The binder covers a surface of the ChsH2 C-terminal OB-fold domain-containing protein from Actinomycetes that takes in the N-terminal segment, a helix, several strands and neighbouring loops. The binder is a nanobody, and both chains are numbered sequentially, without an antibody numbering scheme. All structures here are computed, and every verdict on binding comes from assessing those predicted interfaces, not from experiment.

Target sequence: MVGKVARDAATAEFFDGTARGELLLRRCHDGHLSSPYATACETCAAADLTATPAKGGGTVVSHAAAHRRDGTTLPLVIVELDEGPWWWSCVVGAEPHEVTTGARVRLHHERADGGSEAVPVFRLVAA

Starting nanobody: QVQLVETGGGLVQAGGSLRLSCATSGFDFSGLDRGWYRQAPGKERELVASITSGGSTNYADSVKGRFTISRDNAKNTISLEMNSLKPDDTAVYYCNIGFPYGILIENWGQGTQVTVSS

Structure prediction before any mutation:
């Protein structure tokens, strides 16, 4: 599904989280939650952020189909996590036409192979 | 649906400059990482430059100081300014989209040919 990925020093914490089945959000001193790659709070601009795992639930706010080189299609999504931050990802286990705005999704992780890092993706929650 | 269209390639003499552009449509790409890859005949596709959603850039050692990647999220485009071109830069150049942290989606356009003559 997703391609191979390897960590570096800047991404190590994120991938430590995905290895535990987590998507680490960034929390500021005032408790605002920001996306995993934030270097400053997306609400108040505070720079001191700590990791906290997302609960894993979210809602599709936008979607599109990406046609990949190997002939497969991948449903791209923007997910609004229940905590508030938006996360760009994909839905696995569904065709693009099955993914609609407003659909509920749950965090899942995939690896391209045993040597690759785990990648956060989403699955549709059964209706 | 997601579409990627690369433009700006061509034939140029060594030492010259080109500017590549990648128009992307069908989605909001502001939260995704983007990049330029190239593939010469008989070689594997290689990363040339990448830019994160937050604007941080990375470059292959072979192009550092000569190439500059930029993005314009309002227009859903990325660009590659290529200066001091060398014959070894000859390749088809492809733009991409990727999930954050360098996770490639493998959605490729047709690419744009860059040919650098001596």
């Amino acid at each position: 599904m997703v391609g191979k990925v390897a960590r570096d020093a800047a991404t190590a914490e994120f991938f430590d989280g995905t290895a535990r089945g987590e998507l680490l959000l960034r929390r500021c001193h005032d408790g605002h939650l920001s996306s995993p790659y934030a270097t400053a709070c997306e609400t108040c601009a505070a720079a001191d952020l700590t990791a906290t795992p997302a609960k894993g639930g979210g809602t599709v706010v936008s979607h599109a189909a990406a046609h990949r080189r190997d002939g497969t299609t991948l449903p791209l999504v923007i997910v609004e996590l229940d905590e508030g931050p938006w996360w760009w990802s994909c839905v696995v286990g569904a065709e693009p036409h099955e993914v609609t705005t407003g659909a509920r999704v749950r965090l899942h992780h995939e690896r391209a192979d045993g040597g690759s890092e785990a990648v956060p993706v989403f699955r549709l929650v059964a209706a | 649906q997601v579409q990627l269209v690369e433009t700006g390639g061509g034939l140029v003499q060594a030492g010259g400059s080109l500017r590549l552009s990648c128009a992307t449509s069908g989605f909001d790409f502001s939260g995704l990482d983007r990049g330029w890859y190239r593939q010469a005949p008989g070689k594997e596709r290689e990363l040339v430059a990448s830019i994160t959603s937050g604007g941080s850039t990375n470059y292959a050692d072979s192009v550092k100081g000569r190439f500059t990647i930029s993005r314009d999220n309002a227009k859903n485009t990325i660009s590659l300014e290529m200066n001091s071109l060398k014959p070894d830069d000859t390749a088809v150049y492809y733009c991409n989209i990727g999930f954050p942290y360098g996770i490639l989606i493998e959605n490729w356009g047709q690419g744009t040919q860059v040919t650098v003559s001596s």

Each mutant is made from the running best, initially this starting nanobody, and is compared with it. Substitutions are always in the binder.

## G31A and I103G

G31 in CDR1 grazes the target's Y37 and W88, while I103 in CDR3 packs against target V5 and V119. Replacing both is predicted to be very harmful. The mutant has no reliable pose, so lost hydrophobic packing at 103 cannot be separated from possible crowding at 31.

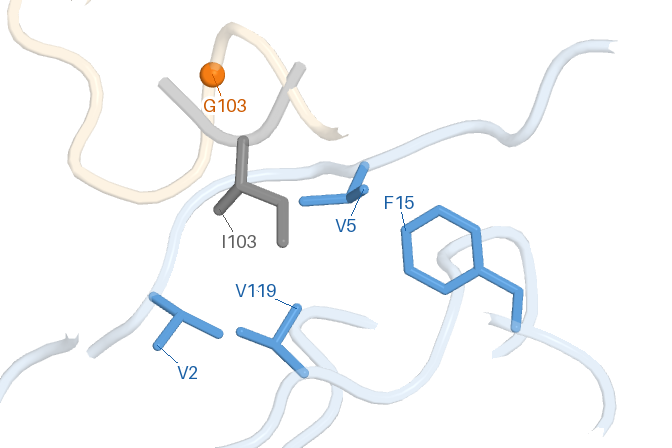
I103G beside target V2, V5, F15 and V119, with the old side chain gray, the new one orange and target residues blue. Here and below, any dashes link polar atoms that lie close in one sampled model; the text counts only contacts that most of the models share.

## Y101F

Y101 in CDR3 lies among target T11, F14, F15, P36, Y37 and W87, and hydrogen-bonds to the P36 backbone. With phenylalanine the modelled interface improves, giving a new running best. F101 keeps the same neighbours, loses the bond to P36 and bonds through its backbone to Y37. This largely aromatic pocket probably suits a ring with no hydroxyl to bury.

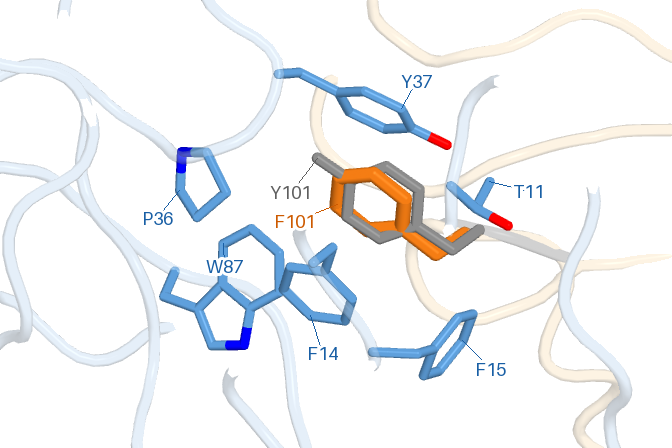
Y101F among target T11, F14, F15, P36, Y37 and W87.

## T52D and G54R

In CDR2, T52 rests on target Y37 and G54 has no consistent contact. The pair is predicted to improve binding and is carried forward. R54 lies against Y37 and hydrogen-bonds to its backbone, while D52 and binder S53 retain little contact with it. Arginine's reach may account for the gain, but neither substitution is tested alone.

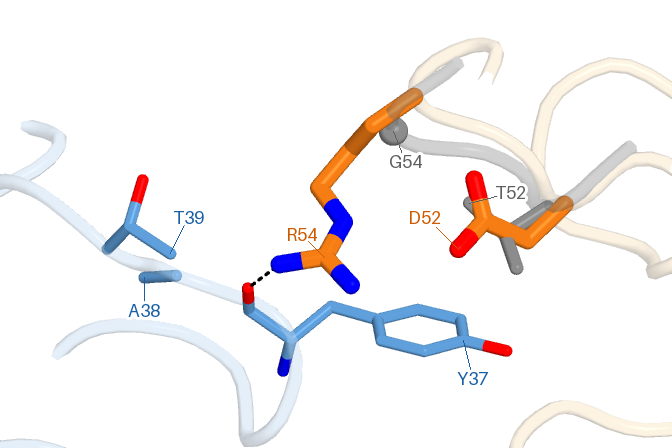
G54R and T52D near target Y37, A38 and T39.

## G31D

G31 only brushes target W88. Aspartate here is predicted to impair binding severely, and no dependable pose emerges. The position may lack room for a side chain, or need the backbone angles that glycine allows.

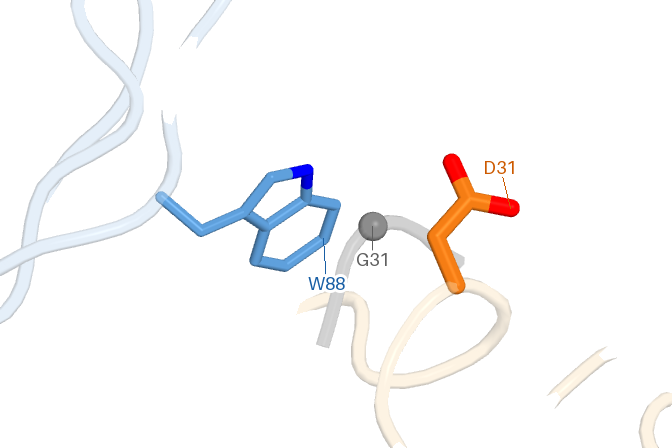
G31D beside target W88.

## F99A

F99 in CDR3 contacts target V2, L74, L76, S89 and C90. On truncation to alanine, the modelled interface deteriorates sharply. A99 makes no lasting contact, and binder I105 and E106 lose their backbone bonds to target R68 and R69, although binder P100 gains target W88 and I105 gains L74 and L76. A methyl group is probably too small to support the loop over this hydrophobic patch.

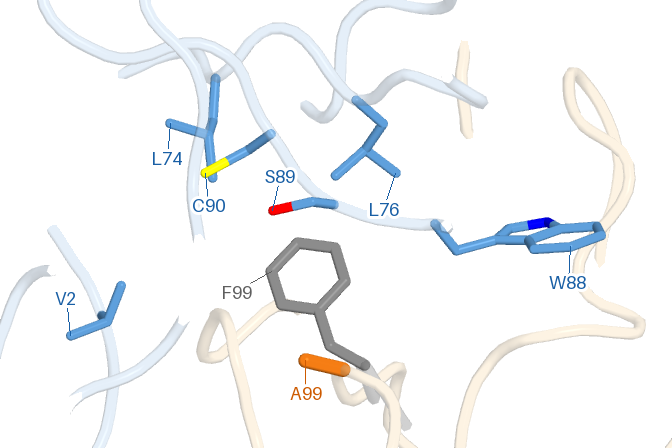
F99A with target V2, L74, L76, W88, S89 and C90.

## G31R and S53T

G31 and S53 make glancing contact with target W88 and Y37, respectively. Together the substitutions are predicted to be strongly harmful. Both new residues pack against those partners, while binder D28 loses target I78. The added contacts do not explain the result, though it fits a need for glycine at 31.

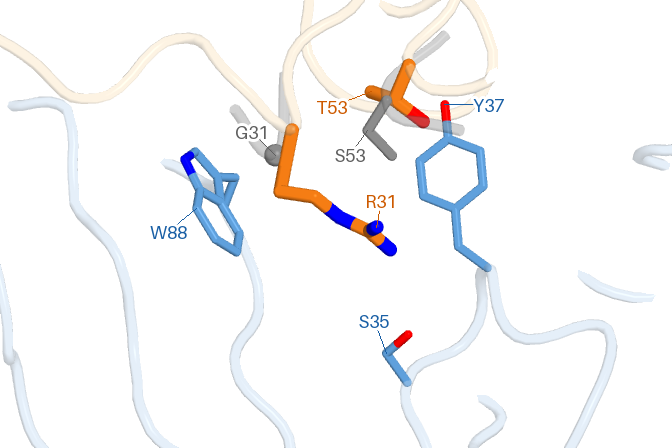
G31R and S53T near target S35, Y37 and W88.

## P100R and F101Y

P100 in CDR3 sits against target Y37 and W87, next to F101 in its aromatic pocket. The modelled interface deteriorates greatly in this mutant. The pose shifts, R100 forms a salt bridge with target D8, and Y101 lacks the contacts with F15 and P36. Arginine may pull the loop out of place, but the mutant also undoes the helpful Y101F.

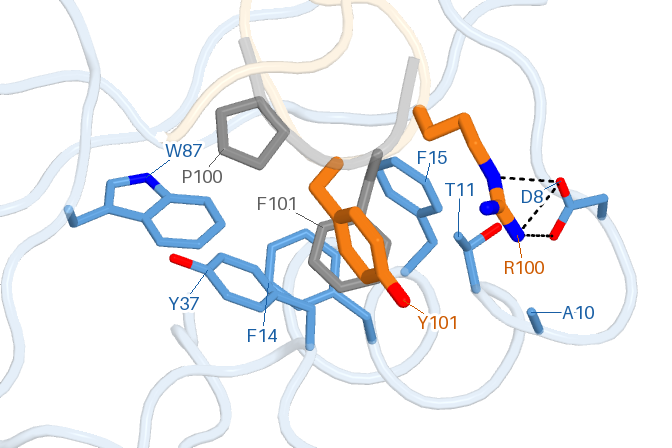
F101Y and P100R with target D8, A10, T11, F14, F15, Y37 and W87.

## L32I

L32 in CDR1 leans on target W88. Its isomer isoleucine is predicted to impair binding markedly. I32 still meets W88, but binder D28 loses target I78 and F101 loses its bond to Y37. Branching next to the backbone may distort CDR1 and its neighbours.

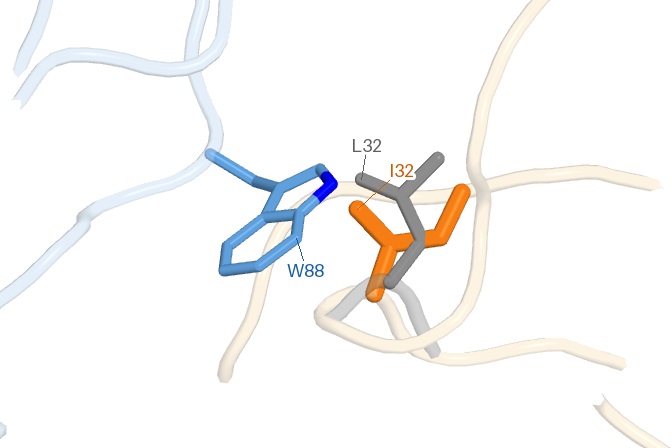
L32I against target W88.

## F99R

F99 covers the patch around target L74 and L76. Arginine in its place is predicted to be highly harmful. The binder moves, and R99 leaves the patch to pair with target D8. A charge seems poorly suited to the original nonpolar site, and the salt bridge does not compensate.

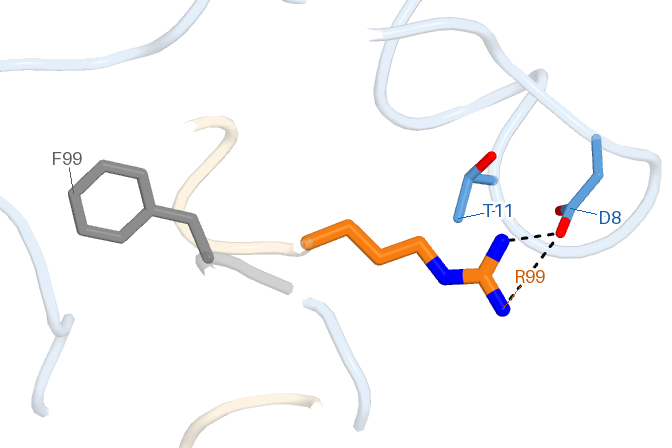
F99R near target D8 and T11, with the old binder laid onto the new pose.

## F27H

F27 in CDR1 nestles among target S62, H63, A64, L76, V77, I78 and W88. Histidine makes the modelled interface deteriorate badly. H27 no longer reaches V77 or W88, suggesting that a smaller, more polar ring fills this hydrophobic site poorly.

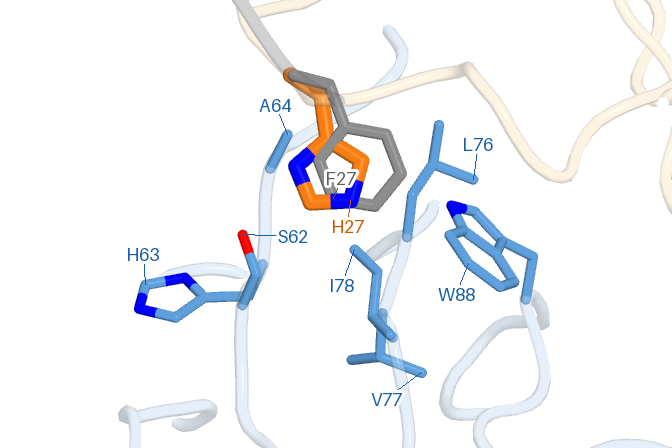
F27H among target S62, H63, A64, L76, V77, I78 and W88.

## F99L

F99 spans target V2, L74, L76, S89 and C90. Leucine is predicted to be helpful, and this mutant becomes the running best. L99 touches only S89, while binder P100 gains target W88 and I105 gains L74 and L76. Those gains also accompany alanine, so they cannot be the whole explanation. Leucine may let its neighbours settle while keeping enough nonpolar bulk to support the loop.

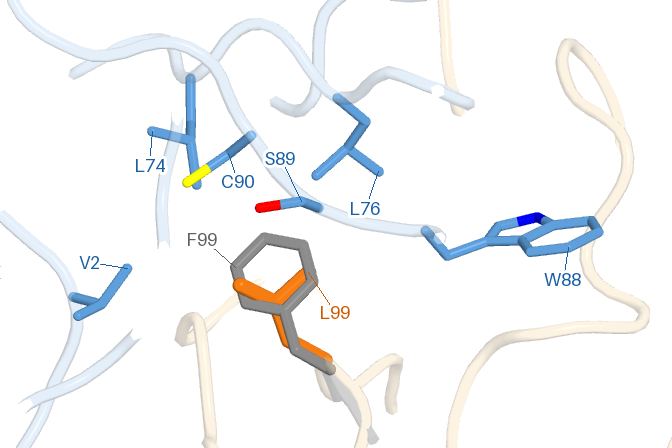
F99L with target V2, L74, L76, W88, S89 and C90.

## L32V

L32 packs against target W88. Shortening it to valine is predicted to impair binding, so leucine stays. V32 retains the contact, leaving no obvious cause, although valine shares isoleucine's branching next to the backbone.

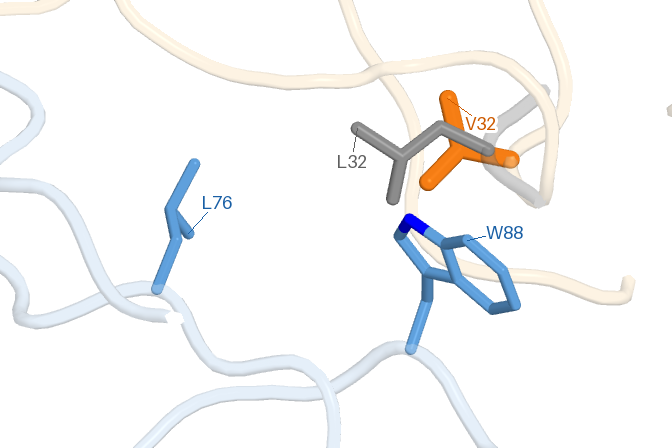
L32V near target L76 and W88.

## L104P

L104 in CDR3 forms a backbone hydrogen bond with target G3. Proline is predicted to be harmless but brings no advantage, and it is not carried forward. P104 preserves the bond and packs on G3 and K4, which suggests that this position works mainly through its backbone.

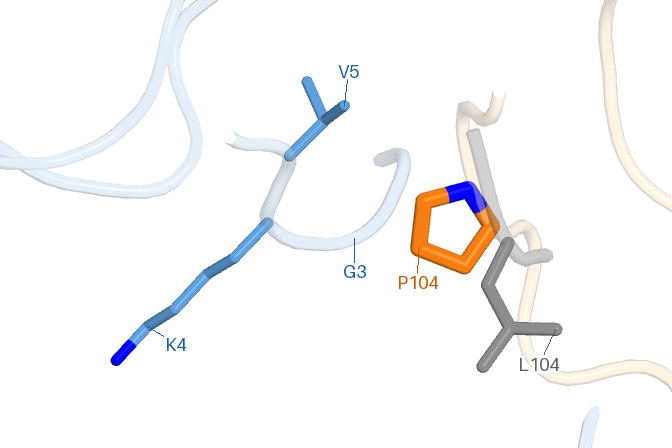
L104P beside target G3, K4 and V5.

## F29A and N107V

F29 in CDR1 has no stable target contact, while N107 in CDR3 touches target A66 and bonds to the H67 backbone. The modelled interface improves, and both substitutions join the running best. A29 skims W88, and V107 keeps A66 without the hydrogen bond. Binder I103 gains target F15 and L104 gains a backbone bond to K4, though I105 loses L76. Valine may suit the extended backbone here, but the two effects cannot be separated.

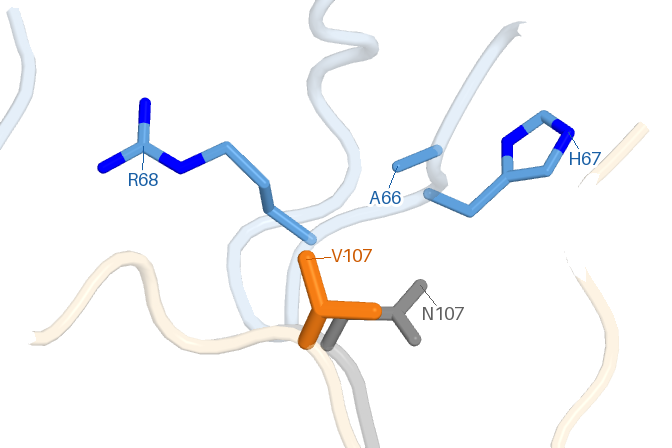
N107V beside target A66, H67 and R68.

## A29L and P100F

A29 hardly touches target W88, whereas P100 contacts Y37, W87 and W88. Enlarging both is predicted to do great harm. L29 remains peripheral, and F100 reaches F14, S89 and P120 but gives up W88, while binder F101 loses W87. The new ring may compete with F101 for space, though L29 could also contribute.

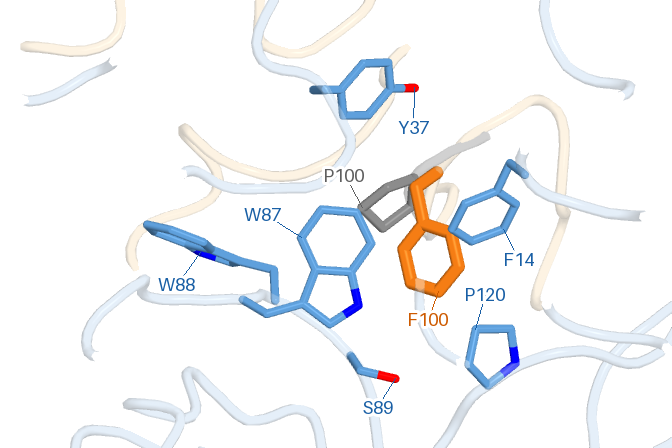
P100F with target F14, Y37, W87, W88, S89 and P120.

## P100V and F101S

P100 and F101 together cover the aromatic surface around target Y37 and W87. Here the modelled interface deteriorates steeply. V100 touches F14, Y37 and W87, but S101 retains only F15. The vacated pocket is a likely cause, perhaps compounded by losing proline's rigidity.

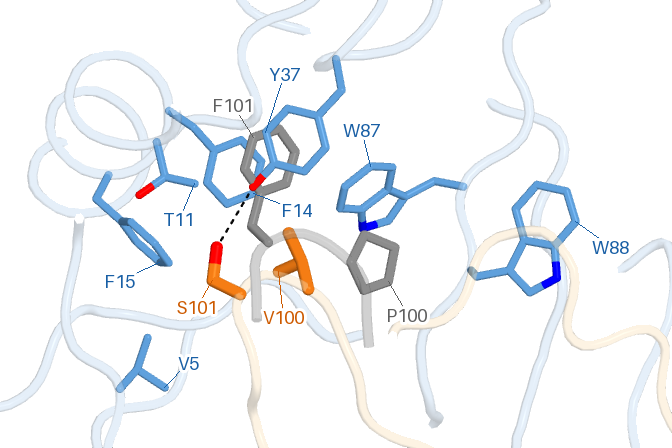
F101S and P100V with target V5, T11, F14, F15, Y37, W87 and W88.

## F101L and I103F

F101 fills the aromatic pocket, and I103 contacts target V5, F15 and V119. The double substitution is predicted to be harmful and is discarded. L101 keeps only F14 and Y37, including the backbone bond, and F103 loses F15. Both appear to fit less closely, so neither can be singled out.

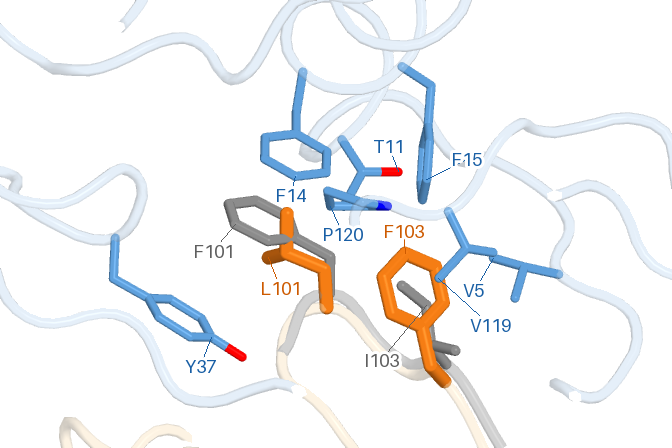
F101L and I103F with target V5, T11, F14, F15, Y37, V119 and P120.

## What the predictions favor

The best design overall carries F29A, T52D, G54R, F99L, Y101F and N107V. Its interface is confidently modelled, and it is predicted to bind far better than the starting nanobody.

Final nanobody: QVQLVETGGGLVQAGGSLRLSCATSGFDASGLDRGWYRQAPGKERELVASIDSRGSTNYADSVKGRFTISRDNAKNTISLEMNSLKPDDTAVYYCNIGLPFGILIEVWGQGTQVTVSS

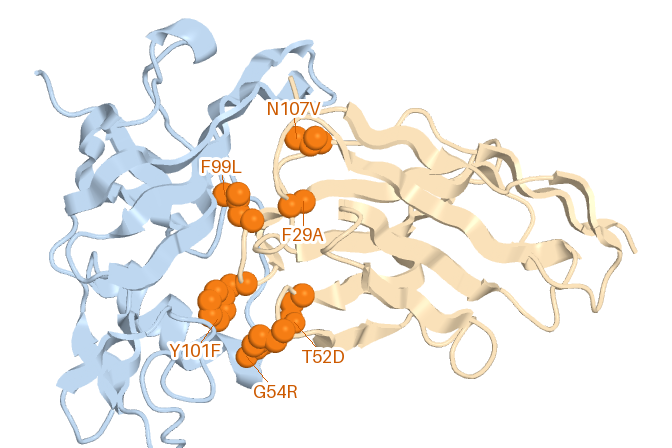
The final complex, with the target pale blue, the binder pale orange and side chains that differ from the start as orange spheres.

The predictions favor phenylalanine in two target pockets: binder F27 beside L76, I78 and W88, and binder F101 among F14, F15, Y37 and W87. Around these, they favor a medium-sized nonpolar leucine at 99, leucine at 32 against target W88, and glycine at 31. P100, I103, the D52/R54 pair at target Y37 and the A29/V107 pair belong to the preferred design, although they are examined only in double mutants. Backbone hydrogen bonds from binder V2 and residues 104 to 106 fasten the edges to target A65, G3, K4, R68 and R69.

The models argue against side chains at 31, isoleucine or valine at 32, a polar ring at 27, a tiny or charged residue at 99, and a polar or smaller one at 101. Both mutants that form a salt bridge with target D8 shift the pose and fare much worse in prediction, so an added contact appears worthwhile only if the two pockets stay well filled.